Tuning an antibody Fv against a bacterial cupin protein

The target is a bacterial mannose-6-phosphate isomerase-like protein of the cupin superfamily. The antibody's site spans several strands and adjoining loops, where arginines and glutamates lie among exposed backbone and a small hydrophobic patch.

Target sequence: MRHQRLRFGRGFRVLFEHRRVQAAQMVLAPGASEGGEGNRHRGADQWLYVVSGNGVAIVAGRRQRLAPGSLLLVERGEEHEIRNTGRTPLRTVNFYAPPAYTGAGKERPAGRPR

Starting Fv: VH: QVQLQESGPGLVKPSETLSLTCTVSGFIDEYDFWHWVRQAPGKGLEWLGVILNGRPEFYNTPFTSRLTISVDTSKNQFSLKLSSVTAADTAVYYCAREDAFFKIHWGQGTLVTVSS VL: EIVLTQSPDFQSVTPKEKVTITCRASQSVGKHLHWYQQKPDQSPKLLIKHASTLASGIPSRFSGSGSGTDFTLTINSLEAEDAATYYCQQAEETPRTFGQGTKLEIK

Antibody residues carry the prefix HC (heavy chain) or LC (light chain) and are numbered sequentially along each chain; unprefixed residues belong to the target. All structures and binding effects here are computed, and none has been tested experimentally. Each mutant is built on and compared with the baseline, the best design so far.

The first mutant carries LC R96->T in CDR-L3. In silico, its affinity falls far below the baseline. The arginine hydrogen bonds to the backbone of target G31, and with threonine the Fv cannot be placed reliably on the target. Threonine can also donate a hydrogen bond, but is probably too short to reach this one.

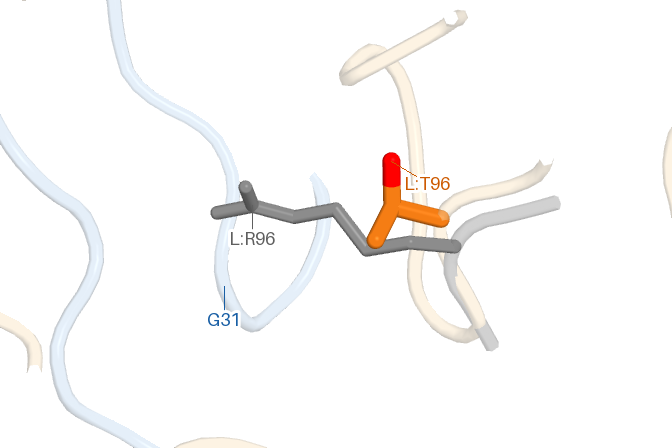
LC R96->T beside target G31, with the old side chain in gray, the new one in orange and the target in blue. In every panel, a dashed line is a polar contact in that particular model; the text follows the consensus of the predictions, so the two can differ.

Next, HC F58->H in CDR-H2 is paired with HC E98->T in CDR-H3. Predicted binding greatly underperforms the baseline. The phenylalanine rests against target P30 and R87, and the glutamate forms a salt bridge with R83. The mutant, with a more polar ring and one less negative charge, has no dependable binding mode. Either mutation, or both, could be responsible.

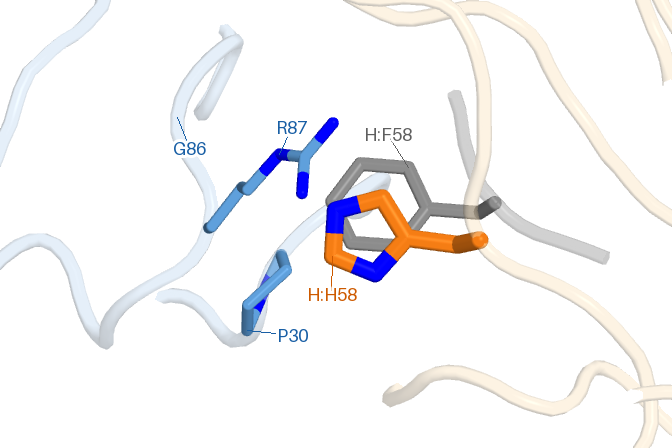
HC F58->H with target P30, G86 and R87.

HC A100->P, in CDR-H3, makes modeled binding about the same, and the baseline stays. Proline lies against target I58 just as alanine does. Elsewhere, HC E30 gains a salt bridge with R65 and HC P56 meets G86, while HC D99 loses its salt bridge with R63. These gains and losses may roughly cancel.

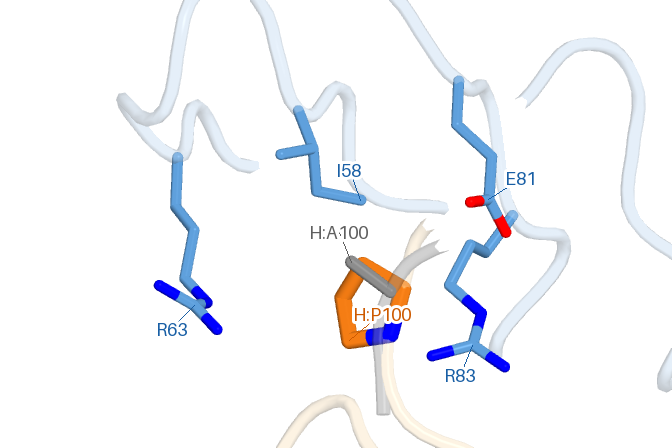
HC A100->P with target I58, R63, E81 and R83.

With HC Y31->D in CDR-H1, computed affinity is on par with the baseline. Tyrosine's contact with target V56 gives way to a salt bridge between aspartate and R65, and the bridge from HC E98 to R83 disappears. An acid suits this arginine-rich area, but a new charge pair may only repay what is given up. The starting design remains the baseline.

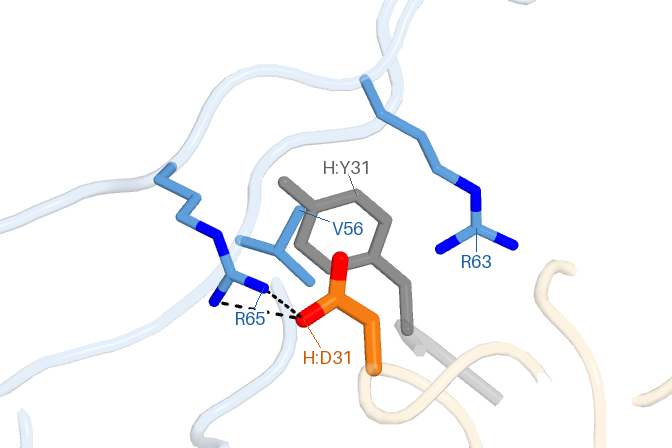
HC Y31->D with target V56, R63 and R65.

The next mutant combines HC P56->I in CDR-H2 with HC A100->W. Its predicted binding outperforms the baseline. Where proline only grazes target T85 and R87, isoleucine settles against R87. Where alanine reaches only I58, tryptophan covers V56, I58, E81 and R83. HC D99 also gains a backbone hydrogen bond to R83, although the salt bridges from HC E98 to R83 and HC D99 to R63 are lost. Broader packing plausibly outweighs those losses, but the credit cannot be divided between the mutations. Both enter the baseline.

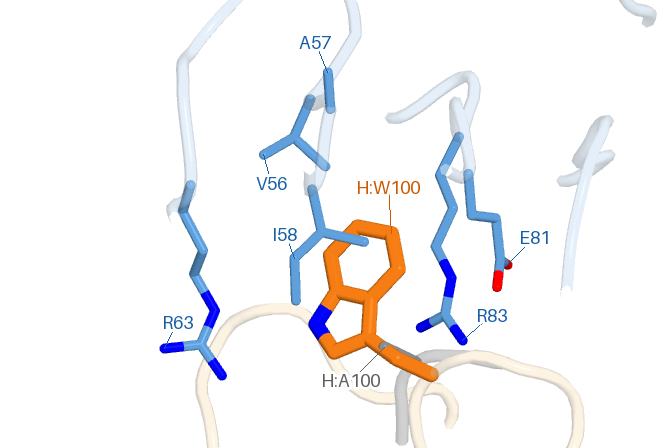
HC A100->W with target V56, I58, R63, E81 and R83.

HC F33->E, in CDR-H1, makes predicted binding much weaker. The phenylalanine ring lies across target G31 and R83, whereas the glutamate mutant yields no trustworthy complex. A nearby arginine does not guarantee that an acid will help: its flat guanidinium group and long carbon chain also make a good surface for a ring, which seems to be what matters here.

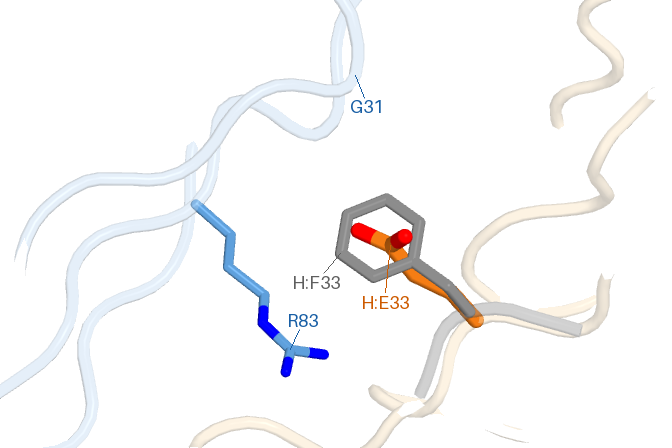
HC F33->E, laid onto the earlier design's pose, with target G31 and R83.

With LC A91->S in CDR-L3, in silico affinity improves over the baseline. Alanine and serine both merely brush target A32, so the contacts do not explain the gain. The serine is carried forward.

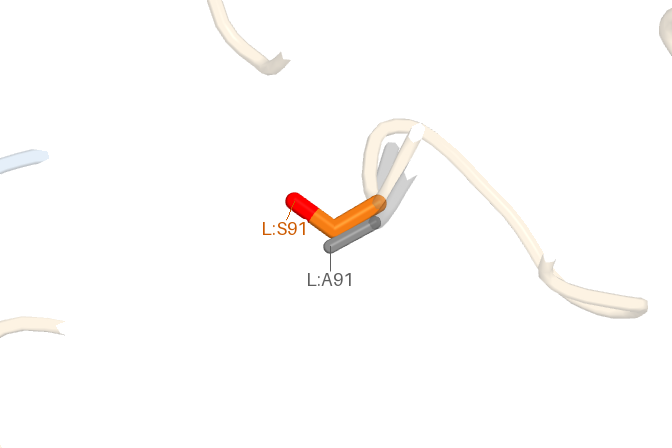
LC A91->S, with no target residue close enough to be drawn.

The HC Y31->Q mutant is predicted to underperform the baseline by a wide margin. By now the tyrosine leans on target V56 and R63, hydrogen bonds to R65 and makes a backbone hydrogen bond to R83. With glutamine, the Fv's placement becomes uncertain. Losing the ring may be costly unless something compensates, as aspartate's salt bridge perhaps does in the starting background.

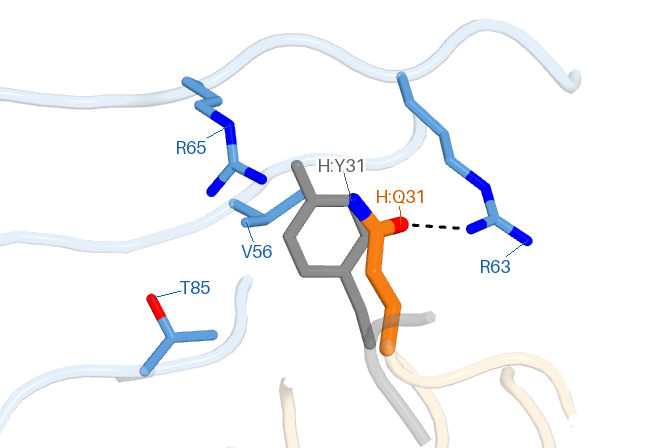
HC Y31->Q with target V56, R63, R65 and T85.

Together, HC E57->Y in CDR-H2 and LC H32->E in CDR-L1 make modeled binding far weaker. In the baseline, the glutamate pairs with target R87, while the histidine sits against E34 and hydrogen bonds to it. No convincing arrangement emerges for the mutant. One mutation removes a salt bridge and the other would put an acid beside an acid, so both are plausible causes.

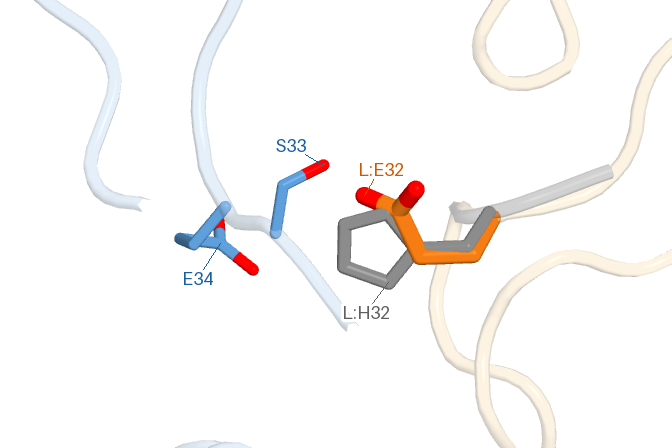
LC H32->E, laid onto the earlier design's pose, with target S33 and E34.

For HC L52->N in CDR-H2, computed affinity declines relative to the baseline. Leucine fits against target T85, which asparagine hardly reaches. LC T94 gains a hydrogen bond to the backbone of P30, apparently without making up the difference. The two side chains are similar in size, suggesting that T85, with its methyl group, prefers a nonpolar neighbor here.

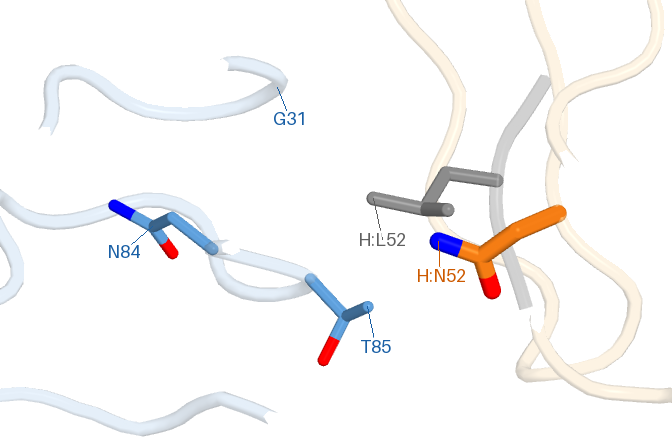
HC L52->N with target G31, N84 and T85.

Next come HC I28->L in CDR-H1 and HC W100->P. This mutant's modeled binding outperforms the baseline. Neither residue at HC 28 keeps a steady contact with the target. Proline retains I58 and R83 but gives up tryptophan's contacts with V56 and E81. Other residues gain packing: HC F33 on T85, HC L52 on G31 and HC I56 on G86. Lost are the salt bridge from HC E57 to R87, the contact of HC F58 with G31 and the backbone hydrogen bond from HC D99 to R83.

A compact, rigid proline may let the neighboring loops seat differently. However, proline brings no gain over alanine in the starting design, so the surrounding mutations, including HC I28->L, may matter too. Both new mutations join the baseline.

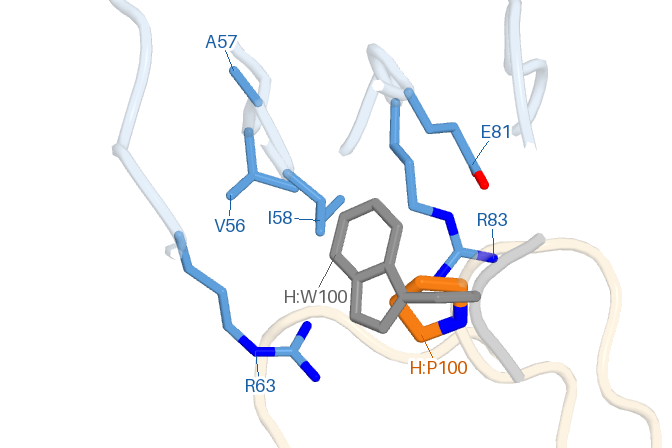
HC W100->P with target V56, I58, R63, E81 and R83.

HC P100->Y makes predicted binding weaker. Tyrosine keeps target I58 but touches R63 in place of R83. HC D99 recovers its backbone hydrogen bond to R83, yet HC F33 loses T85, HC L52 loses G31, and the salt bridge from HC E98 to R83, present again in this baseline, breaks. This single mutation supports the idea that HC 100 influences how the other heavy chain loops meet the target.

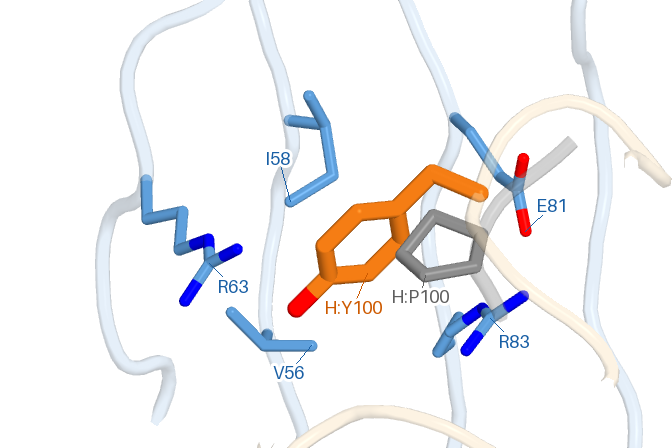
HC P100->Y with target V56, I58, R63, E81 and R83.

With HC P100->A and, in CDR-L3, LC T94->S, in silico affinity drops below the baseline. Alanine holds target I58 but not R83. Serine only skims P30, without threonine's hydrogen bond to its backbone. Once more HC F33 loses T85 and HC L52 loses G31, and LC E92 also leaves R10. The repeated losses hint at a role for proline, although the serine may share responsibility for the decline.

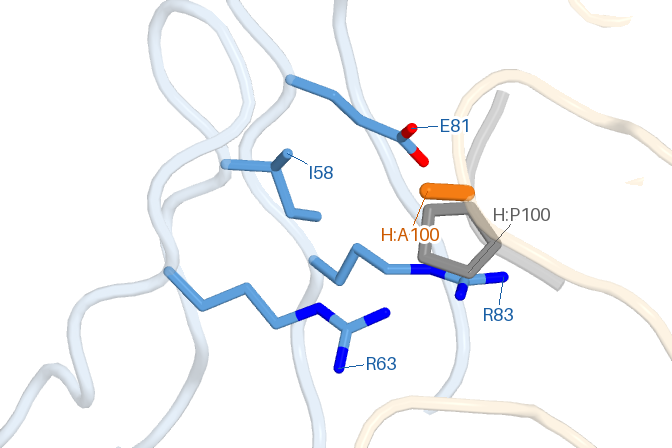
HC P100->A with target I58, R63, E81 and R83.

The HC F58->G mutant's computed binding falls far short of the baseline. Glycine removes the ring that lies against target P30 and R87, and the Fv no longer has a well-defined position on the target. This time the position is changed alone, so the phenylalanine itself appears important, through its packing and perhaps by keeping the backbone less flexible.

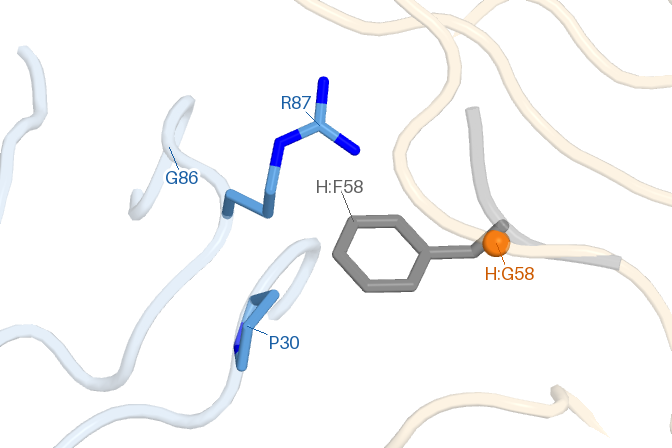
HC F58->G, laid onto the earlier design's pose, with target P30, G86 and R87.

HC F33->Q combined with HC F101->R in CDR-H3 is expected to make binding much weaker. HC F33 covers target G31, R83 and T85. HC F101 nestles among G36, E37, I58, E79, H80 and E81, with a backbone hydrogen bond to E81. The mutant gives no reliable complex. The glutamates might seem to invite arginine, but this pocket may depend more on a ring's shape. That remains tentative, because changing HC F33 alone, to glutamate, is already very damaging.

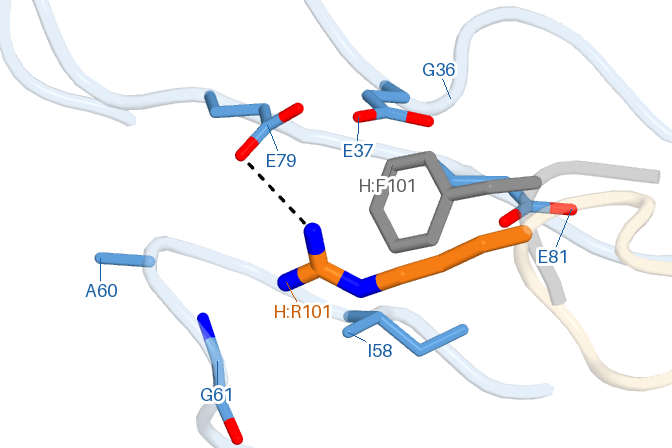
HC F101->R with target G36, E37, I58, E79 and E81.

For LC T94->L, predicted affinity improves over the baseline. Threonine's hydrogen bond to the backbone of target P30 is exchanged for leucine packing against P30 and G31. The salt bridge from HC E30 to R65 and the contact of LC E92 with R10 are lost. Covering this proline and glycine with a nonpolar side chain is probably worth more than a hydrogen bond that competes with water. The leucine is kept.

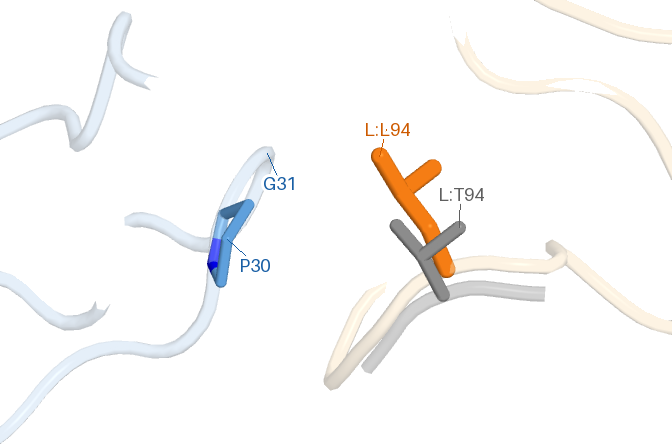
LC T94->L with target P30 and G31.

This last mutant is the best design overall, with predicted binding far better than that of the starting Fv and a confidently modeled interface. It carries HC I28->L, HC P56->I, HC A100->P, LC A91->S and LC T94->L.

Final Fv: VH: QVQLQESGPGLVKPSETLSLTCTVSGFLDEYDFWHWVRQAPGKGLEWLGVILNGRIEFYNTPFTSRLTISVDTSKNQFSLKLSSVTAADTAVYYCAREDPFFKIHWGQGTLVTVSS VL: EIVLTQSPDFQSVTPKEKVTITCRASQSVGKHLHWYQQKPDQSPKLLIKHASTLASGIPSRFSGSGSGTDFTLTINSLEAEDAATYYCQQSEELPRTFGQGTKLEIK

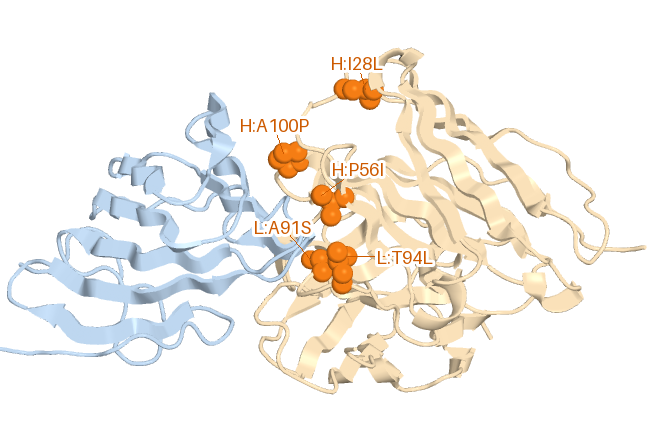
The whole final complex, with the target in pale blue, the Fv in pale orange and the side chains that differ from the start as orange spheres.

Against this target, the predictions favor an aromatic core: HC Y31 on V56 and R63, HC F33 across G31, R83 and T85, HC F58 on P30 and R87, and probably HC F101 between I58 and the glutamates. Around it they favor aliphatic side chains on the target's loops, with leucine at HC 52 and LC 94 and, on evidence from a double mutant, isoleucine at HC 56. Proline is preferred at HC 100 in the later background. Serine at LC 91 helps for no visible reason, and the separate contribution of leucine at HC 28 is unknown.

The best model also retains a set of polar partners. HC D29, HC E57, HC E98 and LC E93 pair with target R63, R87, R83 and R10, respectively, while LC K49 and LC H32 meet E37 and E34, and LC R96 reaches the backbone of G31. Of these, only LC R96 is mutated alone, and the result favors keeping its long, basic side chain. The predictions argue against shortening it, against making the nonpolar contacts polar and, less certainly, against placing an acid beside E34. Above all, they discourage giving up a well-seated ring, even where a nearby charge seems to offer a salt bridge.